How does an antibody grip a surface where greasy side chains lie among charged ones? This site on a BrnT family toxin has hydrophobic strands bordered by loops and helices rich in lysine, arginine and acidic residues. Covering nonpolar surface releases water, but burying a charge costs energy unless a partner makes up for the water it loses.

The target sequence is: MLINSIIWLSDIIDKLEKKHAVTTNDVENIFKDLPVFHRIERGKVKGEHVYRALGRTDSGRYLVVFFIYKRTHEALVISARDMTEKEKKIYAKRK

The starting antibody Fv is: VH: QVQLVQSGAEVKKPGASVKVSCKASGYTFTGYIINWMRQAPGQGLEWMGWIDPIDGDTTYADKFQGRVTFTLDTSISTAYMELSRLRSDDTAVYYCARSHSSSAILGFDKWGQGTLVTVSS VL: DVVMTQSPLSLPVTLGQPASISCRSSQSLLFGEEFNFLHWYLQKPGQSPQLLIYLADNRKWGVPDRFSGSGSGTDFTLKISRVEAEDVGVYYCMQSLQEPHTFGQGTKLEIK

Here is the predicted structure of the unmutated complex.
């Protein structure tokens, strides 16, 4: 998956920091270090889809990042949090 | 600074067509999807479909399929909605609105001021 | 089509008191066990709609913190902790899980 750049919304930045202690740098780390990408299936809609990226930060934190993959190959980040144990198992298996 | 400015009110007879414009400013026009909604007097909102300024791809709600056409002029950052074979129940305020994605995952974050279209004999 | 049902349809509120608006969908809006594709708009008298809340609980930048959204699946709530005169208007929920995107009937909030 080609990702040219990340689009940030101010209210998403604030939410990630306040609720999950995740910075924009943490998320950018995930995209640089060969994350595992999954498309999240969606019903009766045409166009751009939600994906998740599973990865680790430089500090060793396991994150999942949710984003819209735009037709411009930009990632519009909508959420990020620590992985669940299930997600860590998926990540370890495909890494 | 982000603005969507629509064309002025229109009065039409049944069977005619109307073309409403929506001029965008303050952002990169090709970075967002233009959606169209309408609101009959005293009624709720109804989604009509979208157009992607990247390539002109469209989706129309089934109710309007065959009567509505969305077009663009990217050189002036403008979207158009044309509705044909007008009926009296097409009387409504028509809105353009932008979304971050073609599937409106984050909703519609900016709306035009609306264009009243009145269809009367 | 996903049917969106709001209650109440008319909501008279005393200035400074809390208000609560319910939105129900005919099918779950929860996607990927993560996101609810449910959004809230306010249409003030004589104005176009403005986005208040997206993805059920995300307050749009610049929206006062007295507005909050909650809920998941088929049941959603918009709350105003202390109603101000500028909050008067019609509130709409909208689903974007599937096309056609559909709105609730609206809830008219008035100061009594």
């Amino acid at each position: 998956m080609l990702i040219n750049s990340i689009i940030w919304l101010s209210d998403i930045i604030d939410k990630l920091e306040k609720k999950h202690a995740v910075t924009t740098n943490d998320v950018e780390n995930i995209f640089k270090d060969l994350p595992v990408f999954h498309r999240i299936e969606r019903g009766k809609v045409k166009g751009e889809h939600v994906y998740r990226a599973l990865g680790r930060t430089d500090s060793g934190r396991y994150l999942v990042v949710f984003f819209i993959y735009k037709r411009t190959h930009e990632a519009l980040v909508i959420s990020a949090r620590d992985m669940t144990e299930k997600e860590k198992k998926i990540y370890a298996k495909r890494k | 600074q982000v603005q969507l400015v629509q064309s002025g009110a229109e009065v039409k007879k049944p069977g005619a067509s109307v073309k409403v414009s929506c001029k965008a400013s303050g952002y990169t026009f090709t970075g967002y999807i233009i959606n169209w909604m309408r609101q009959a007097p005293g009624q709720g909102l109804e989604w009509m479909g979208w157009i992607d300024p990247i390539d002109g791809d469209t989706t129309y709600a089934d109710k309007f399929q065959g009567r509505v056409t969305f077009t663009l002029d990217t050189s002036i950052s403008t979207a158009y909605m044309e509705l044909s074979r007008l009926r009296s129940d097409d009387t409504a305020v028509y809105y353009c609105a932008r979304s971050h994605s073609s599937s409106a995952i984050l909703g519609f974050d900016k709306w035009g001021q609306g264009t009243l279209v009145t269809v009367s004999s | 089509d996903v049917v969106m049902t709001q209650s109440p349809l008319s909501l008279p509120v005393t200035l400074g008191q809390p208000a609560s608006i319910s939105c129900r969908s005919s099918q779950s809006l929860l996607f990927g066990e993560e996101f609810n594709f449910l959004h809230w708009y306010l249409q003030k008298p004589g104005q176009s709609p403005q986005l208040l809340i997206y993805l059920a609980d995300n307050r749009k930048w610049g929206v006062p913190d007295r507005f909050s959204g909650s809920g998941s699946g088929t049941d959603f709530t918009l709350k105003i902790s202390r109603v101000e005169a500028e909050d008067v208007g019609v509130y709409y929920c909208m689903q974007s899980l599937q096309e056609p995107h559909t709105f609730g009937q609206g809830t008219k909030l008035e100061i009594k």

Every structure and binding effect here is predicted by computation, and none is measured in a laboratory. Numbering is sequential along each chain, and residues without a heavy-chain or light-chain label belong to the target. Each candidate is made from, and compared with, the best design so far, called the parent.

What happens when heavy-chain Leu106 and light-chain Leu97 both change to Phe?

Result: Computed binding is about the same, and the parent stays. Heavy-chain Phe106 keeps Leu76 and Ile78 but trades Ile68 for Leu9 and Ile12, while light-chain Phe97 only grazes the target. Hydrophobic contact seems to be redistributed without net benefit.

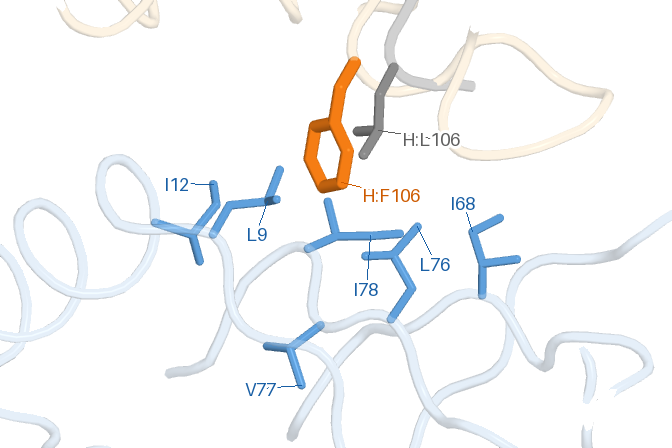
Heavy-chain Leu106 to Phe is shown near Leu9, Ile12, Ile68, Leu76 and Ile78, with the old side chain gray, the new one orange and target residues blue. Each close-up shows one of several predicted models, with close polar atoms joined by dashes; some don't hold up in repeat predictions, and the text doesn't count them.

What about heavy-chain Ile54 to Tyr with heavy-chain Ser103 to Arg?

Result: This candidate is predicted to bind better and becomes the parent. Heavy-chain Tyr54 lies against Arg71 and Thr72, where isoleucine only brushed Thr72. Heavy-chain Arg103 exchanges serine's hydrogen bonds to Arg42 and the Glu48 backbone for a Glu41 salt bridge and contact with Val45. Either longer side chain could account for the gain.

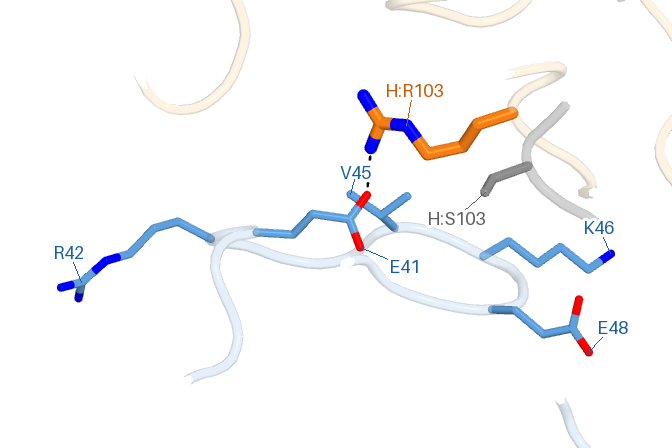
Heavy-chain Ser103 to Arg is shown with Glu41, Arg42, Val45 and Glu48.

How do light-chain Asn58 to Glu and light-chain Trp61 to His fare?

Result: The modelled interaction hardly changes, so neither is kept. Light-chain Glu58 turns a hydrogen bond with Lys15 into a salt bridge, but light-chain His61 largely loses tryptophan's contact with Ser10 and Asp11. The effects may cancel.

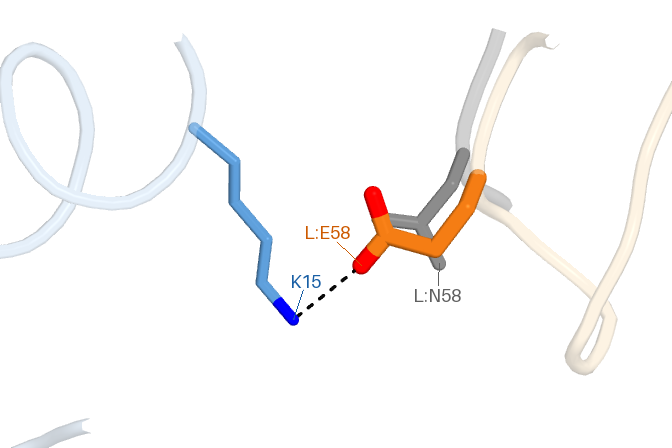
Light-chain Asn58 to Glu is shown beside Lys15.

What follows from light-chain Phe37 to Leu with light-chain Asn58 to Asp?

Result: Computed binding goes up, and both mutations carry forward. Light-chain Asp58 stays against Lys15 and replaces the hydrogen bond with a salt bridge. That charge pairing is a plausible cause, although light-chain position 37, which has no stable target contact before or after, could act indirectly.

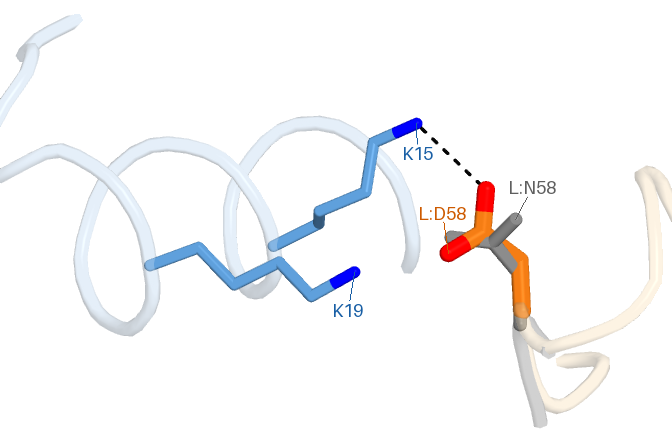
Light-chain Asn58 to Asp is shown with Lys15 and Lys19.

Suppose we change heavy-chain Ser101 to Thr and light-chain Phe31 to Arg?

Result: The pair is disfavored by the calculation and dropped. Heavy-chain Thr101 touches Ile68 just as serine does. Light-chain Arg31 keeps Glu41 but loses the ring's contacts with Ile40 and Val50, suggesting that a charge suits this nonpolar patch poorly. Heavy-chain Thr58 also loses its backbone hydrogen bond to Lys46.

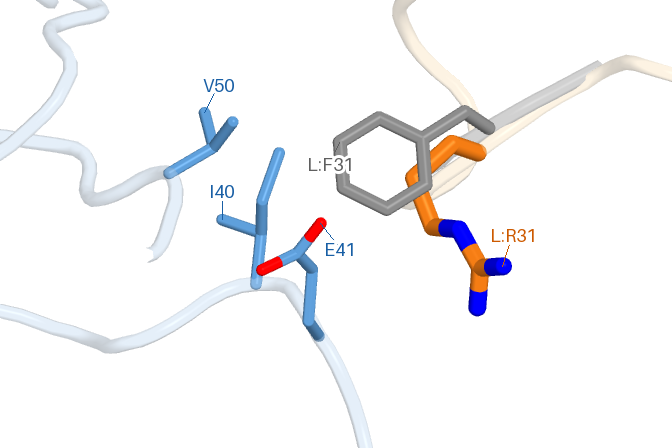
Light-chain Phe31 to Arg is shown with Ile40, Glu41 and Val50.

What do heavy-chain Tyr54 to Phe and light-chain Tyr54 to Val do together?

Result: Predicted binding holds level, and the parent stays. Heavy-chain Phe54 still rests on Arg71 without the hydroxyl. Light-chain Val54 gives up a hydrogen bond to Asp11 and packing against Asp11 and Ile12. Those contacts may matter little, or a new one between heavy-chain Ile105 and Ile78 may compensate.

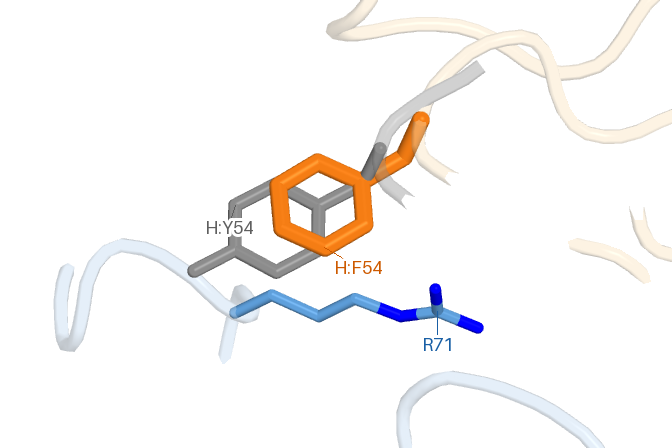
Heavy-chain Tyr54 to Phe is shown beside Arg71.

How does the design respond to heavy-chain His100 to Tyr and heavy-chain Ser101 to Asn?

Result: The modelled interaction gets stronger, making this the parent. Within CDR-H3, heavy-chain Tyr100 preserves histidine's contacts with Leu9 and Leu76 and its backbone hydrogen bond to Lys70. Heavy-chain Asn101 keeps Ile68 and adds a hydrogen bond to the Glu48 backbone, probably because its amide reaches farther than serine's hydroxyl. Contacts also appear elsewhere, at Lys46 and Ile78, and neither mutation can take sole credit.

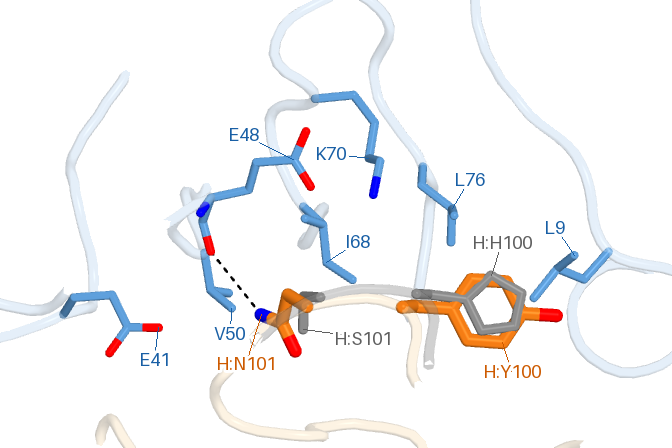
Heavy-chain His100 to Tyr and Ser101 to Asn are shown with Leu9, Glu48, Ile68, Lys70 and Leu76.

What comes of heavy-chain Asp57 to Glu with light-chain Glu33 to Asp?

Result: The calculation shows no real preference, and the parent remains. Heavy-chain Glu57 still touches Lys46 but loses the salt bridge, apparently at little cost. Neither acid at light-chain position 33 engages the target consistently.

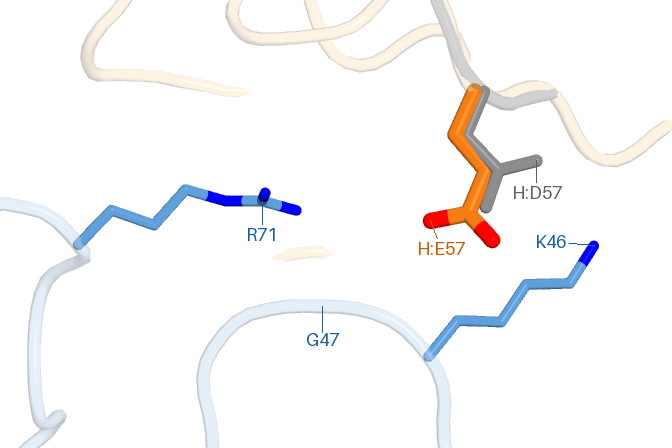
Heavy-chain Asp57 to Glu is shown with Lys46, Gly47 and Arg71.

And heavy-chain Asp52 to Glu with heavy-chain Thr58 to Ile?

Result: Computed binding scarcely moves, and neither is adopted. Heavy-chain Glu52 retains the Arg71 salt bridge, though it approaches the like charge of Glu48. Heavy-chain position 58 bonds to Lys46 through its backbone, which isoleucine also supplies.

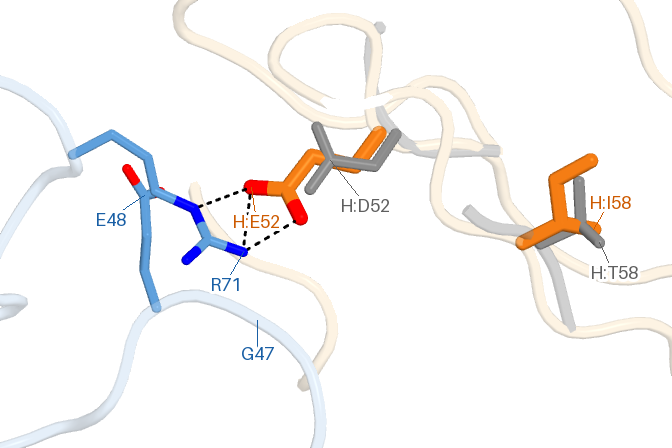
Heavy-chain Asp52 to Glu and Thr58 to Ile are shown with Gly47, Glu48 and Arg71.

What if we change heavy-chain Asn101 to Trp and heavy-chain Ile105 to Tyr?

Result: This candidate is predicted to bind far worse and is set aside. Heavy-chain Trp101 still bonds to the Glu48 backbone but leaves Ile68 to lie along Gly47, Glu48 and His49. Heavy-chain Tyr105 keeps Val50 and Ile68 but loses Ile78. One or both rings may be too bulky for the loop to sit well against the strands.

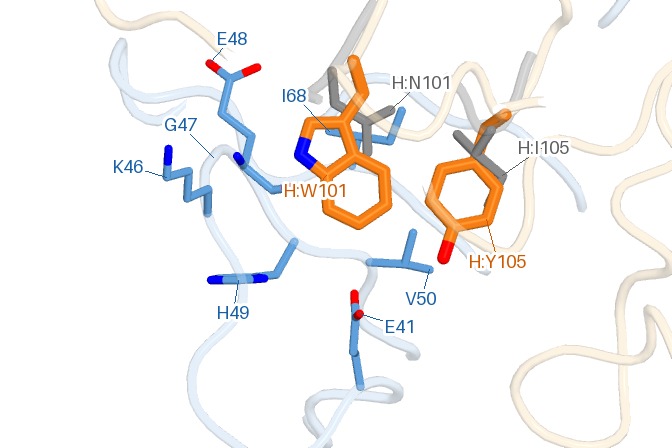
Heavy-chain Asn101 to Trp and Ile105 to Tyr are shown with Gly47, Glu48, His49, Val50 and Ile68.

Where do heavy-chain Tyr54 to Ala and light-chain Asp57 to Ser leave us?

Result: The pair is computed to be roughly neutral, so the parent stands. Heavy-chain Ala54 still reaches Arg71, while light-chain Ser57 loses the salt bridge to Lys19. The contacts do not explain why that loss costs so little.

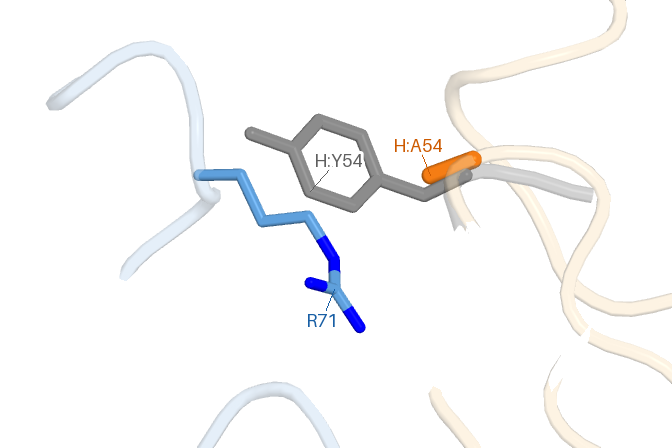
Heavy-chain Tyr54 to Ala is shown beside Arg71.

What is the effect of light-chain Phe35 to Trp with light-chain Tyr54 to Leu?

Result: Computed binding goes down, and both are discarded. Light-chain Trp35 adds Val50 to the existing contacts with Phe66, Ile78 and Ser79, while light-chain Leu54 lets go of Asp11 and Ile12. Elsewhere, light-chain Glu34 nears the like charge of Glu87, and some heavy-chain contacts with Lys46 vanish. Because valine at light-chain position 54 is tolerated in another pair, crowding by the tryptophan is the likelier, though unproven, cause.

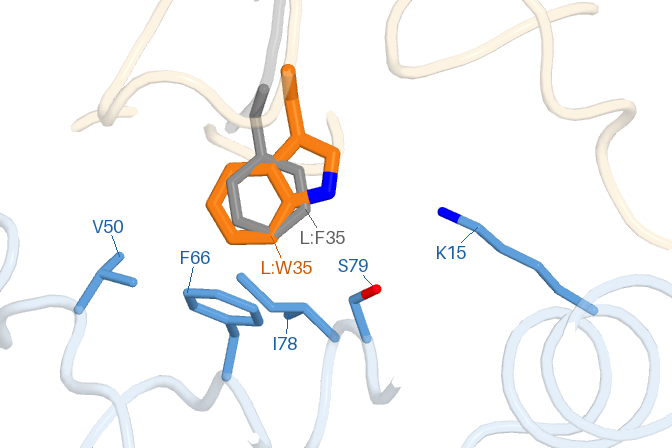
Light-chain Phe35 to Trp is shown with Val50, Phe66, Ile78 and Ser79.

How about light-chain Phe31 to Met and light-chain Lys60 to Ala?

Result: Predicted binding is essentially unchanged, and the parent stays. Light-chain Met31 covers Ile40, Glu41 and Val50 as the ring does, so a flexible nonpolar side chain seems adequate. Light-chain position 60 only skims Asp11 either way.

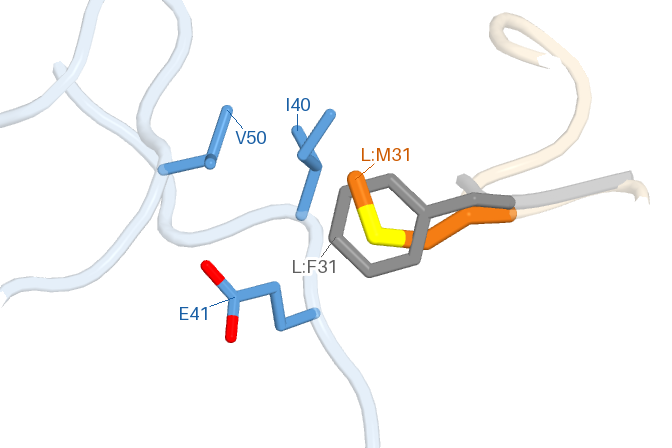
Light-chain Phe31 to Met is shown with Ile40, Glu41 and Val50.

What happens with heavy-chain Gly31 to Trp and heavy-chain Tyr54 to Asp?

Result: The modelled interaction gets weaker, so neither carries forward. Heavy-chain Trp31 keeps the backbone hydrogen bond to Lys70 and adds contact with Thr72, while heavy-chain Asp54 replaces packing against Arg71 with a salt bridge. These contacts alone do not explain the decline. Perhaps another acid is unwelcome beside heavy-chain Asp52 and Asp55, which already pair with Arg71, or replacing glycine strains its loop.

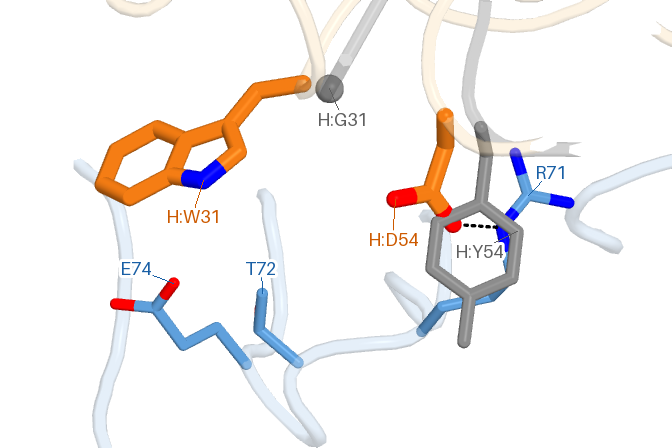
Heavy-chain Gly31 to Trp and Tyr54 to Asp are shown with Arg71, Thr72 and Glu74.

What should we expect from heavy-chain Trp50 to Leu with light-chain Asp57 to Glu?

Result: Computed binding stays about level, and the parent is retained. Light-chain Glu57 preserves the Lys19 salt bridge. Heavy-chain Leu50 loses tryptophan's contact with Lys46, and heavy-chain Ser102 loses its hydrogen bond to that residue's backbone. The lysine's remaining partners may suffice.

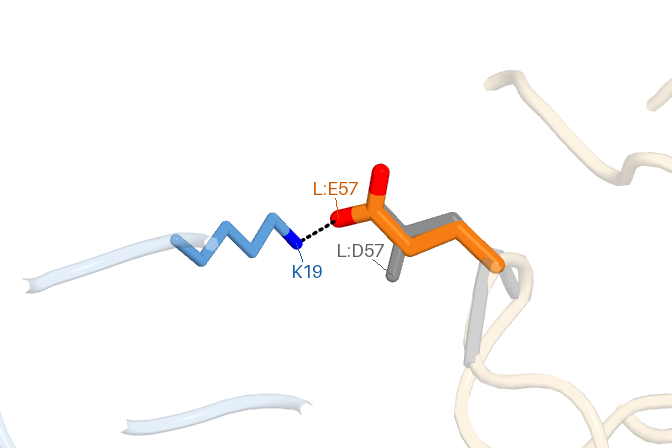
Light-chain Asp57 to Glu is shown beside Lys19.

How do heavy-chain Arg103 to Lys and light-chain Glu34 to Asp compare with the parent?

Result: The calculation rates the two designs alike, so the parent continues. Light-chain Asp34 keeps both Phe66 and the Arg81 salt bridge. Heavy-chain Lys103 loses the Glu41 salt bridge, and heavy-chain Asn101 its bond to Glu48, which cautions against crediting earlier gains to those bonds alone.

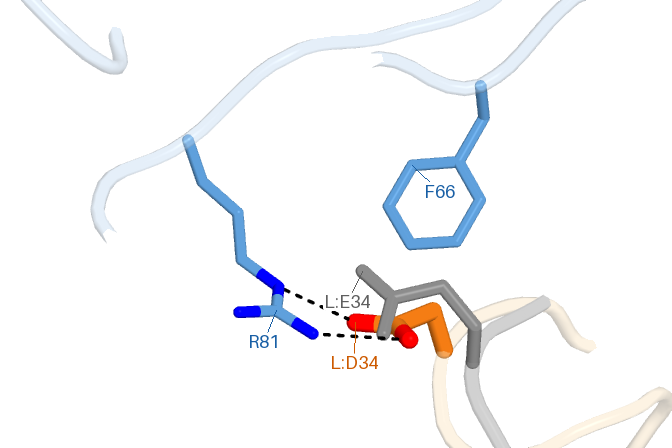
Light-chain Glu34 to Asp is shown with Phe66 and Arg81.

What do we get from light-chain Phe31 to Leu and light-chain Tyr54 to Lys?

Result: The modelled interaction is about as strong as before, and neither is kept. Light-chain Leu31 holds Ile40 and Glu41 but misses Val50. Light-chain Lys54 swaps tyrosine's hydrogen bond and packing for a salt bridge to Asp11, while light-chain Asp58 loses one that it makes to Lys19 in the parent. Gains and losses may balance.

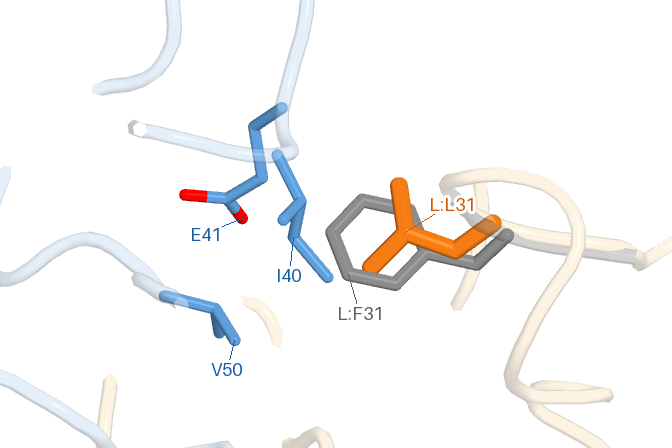
Light-chain Phe31 to Leu is shown with Ile40, Glu41 and Val50.

The best design overall therefore carries heavy-chain Ile54 to Tyr, His100 to Tyr, Ser101 to Asn and Ser103 to Arg, with light-chain Phe37 to Leu and Asn58 to Asp. It is predicted to bind far better than the start, and its interface is modelled with confidence.

Its sequence is: VH: QVQLVQSGAEVKKPGASVKVSCKASGYTFTGYIINWMRQAPGQGLEWMGWIDPYDGDTTYADKFQGRVTFTLDTSISTAYMELSRLRSDDTAVYYCARSYNSRAILGFDKWGQGTLVTVSS VL: DVVMTQSPLSLPVTLGQPASISCRSSQSLLFGEEFNLLHWYLQKPGQSPQLLIYLADDRKWGVPDRFSGSGSGTDFTLKISRVEAEDVGVYYCMQSLQEPHTFGQGTKLEIK

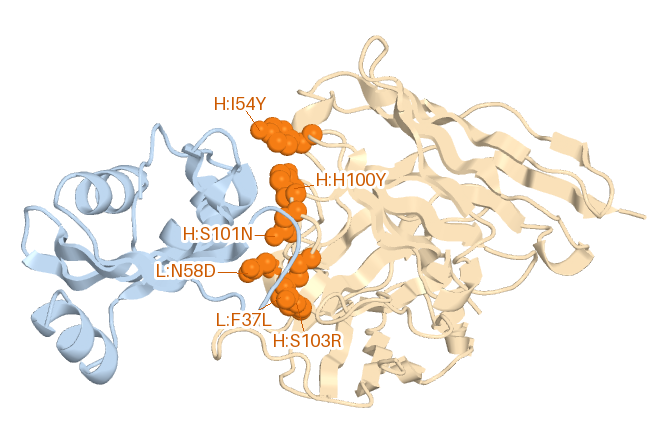
The whole final complex is shown with the target pale blue, the binder pale orange and the side chains that differ from the start as orange spheres.

So what does this target want from a binder? Over the hydrophobic center, the predictions favor a closely fitted CDR-H3: heavy-chain Tyr100 on Leu9 and Leu76, a compact polar heavy-chain Asn101 beside Ile68 and the Glu48 backbone, and nonpolar heavy-chain Ile105 and Leu106 across Val50, Ile68 and Ile78. Light-chain Phe35 covers Phe66, and light-chain position 31 suits Phe, Met or Leu against Ile40.

Around the rim, they favor complementary charges: light-chain Asp58 for Lys15 and Lys19, an acid at light-chain position 34 for Arg81, heavy-chain acids at 52 and 55 for Arg71, and heavy-chain Arg103 near Glu41. Several individual salt bridges nevertheless appear dispensable, and heavy-chain position 54 accepts Tyr, Phe or Ala.

Since the mutations come in pairs, the warnings are inferences. The predictions argue most strongly against large rings at heavy-chain positions 101 and 105 together, and also against Arg at light-chain 31, Trp at light-chain 35, and heavy-chain Trp31 combined with heavy-chain Asp54. An added contact does not by itself mean stronger predicted binding.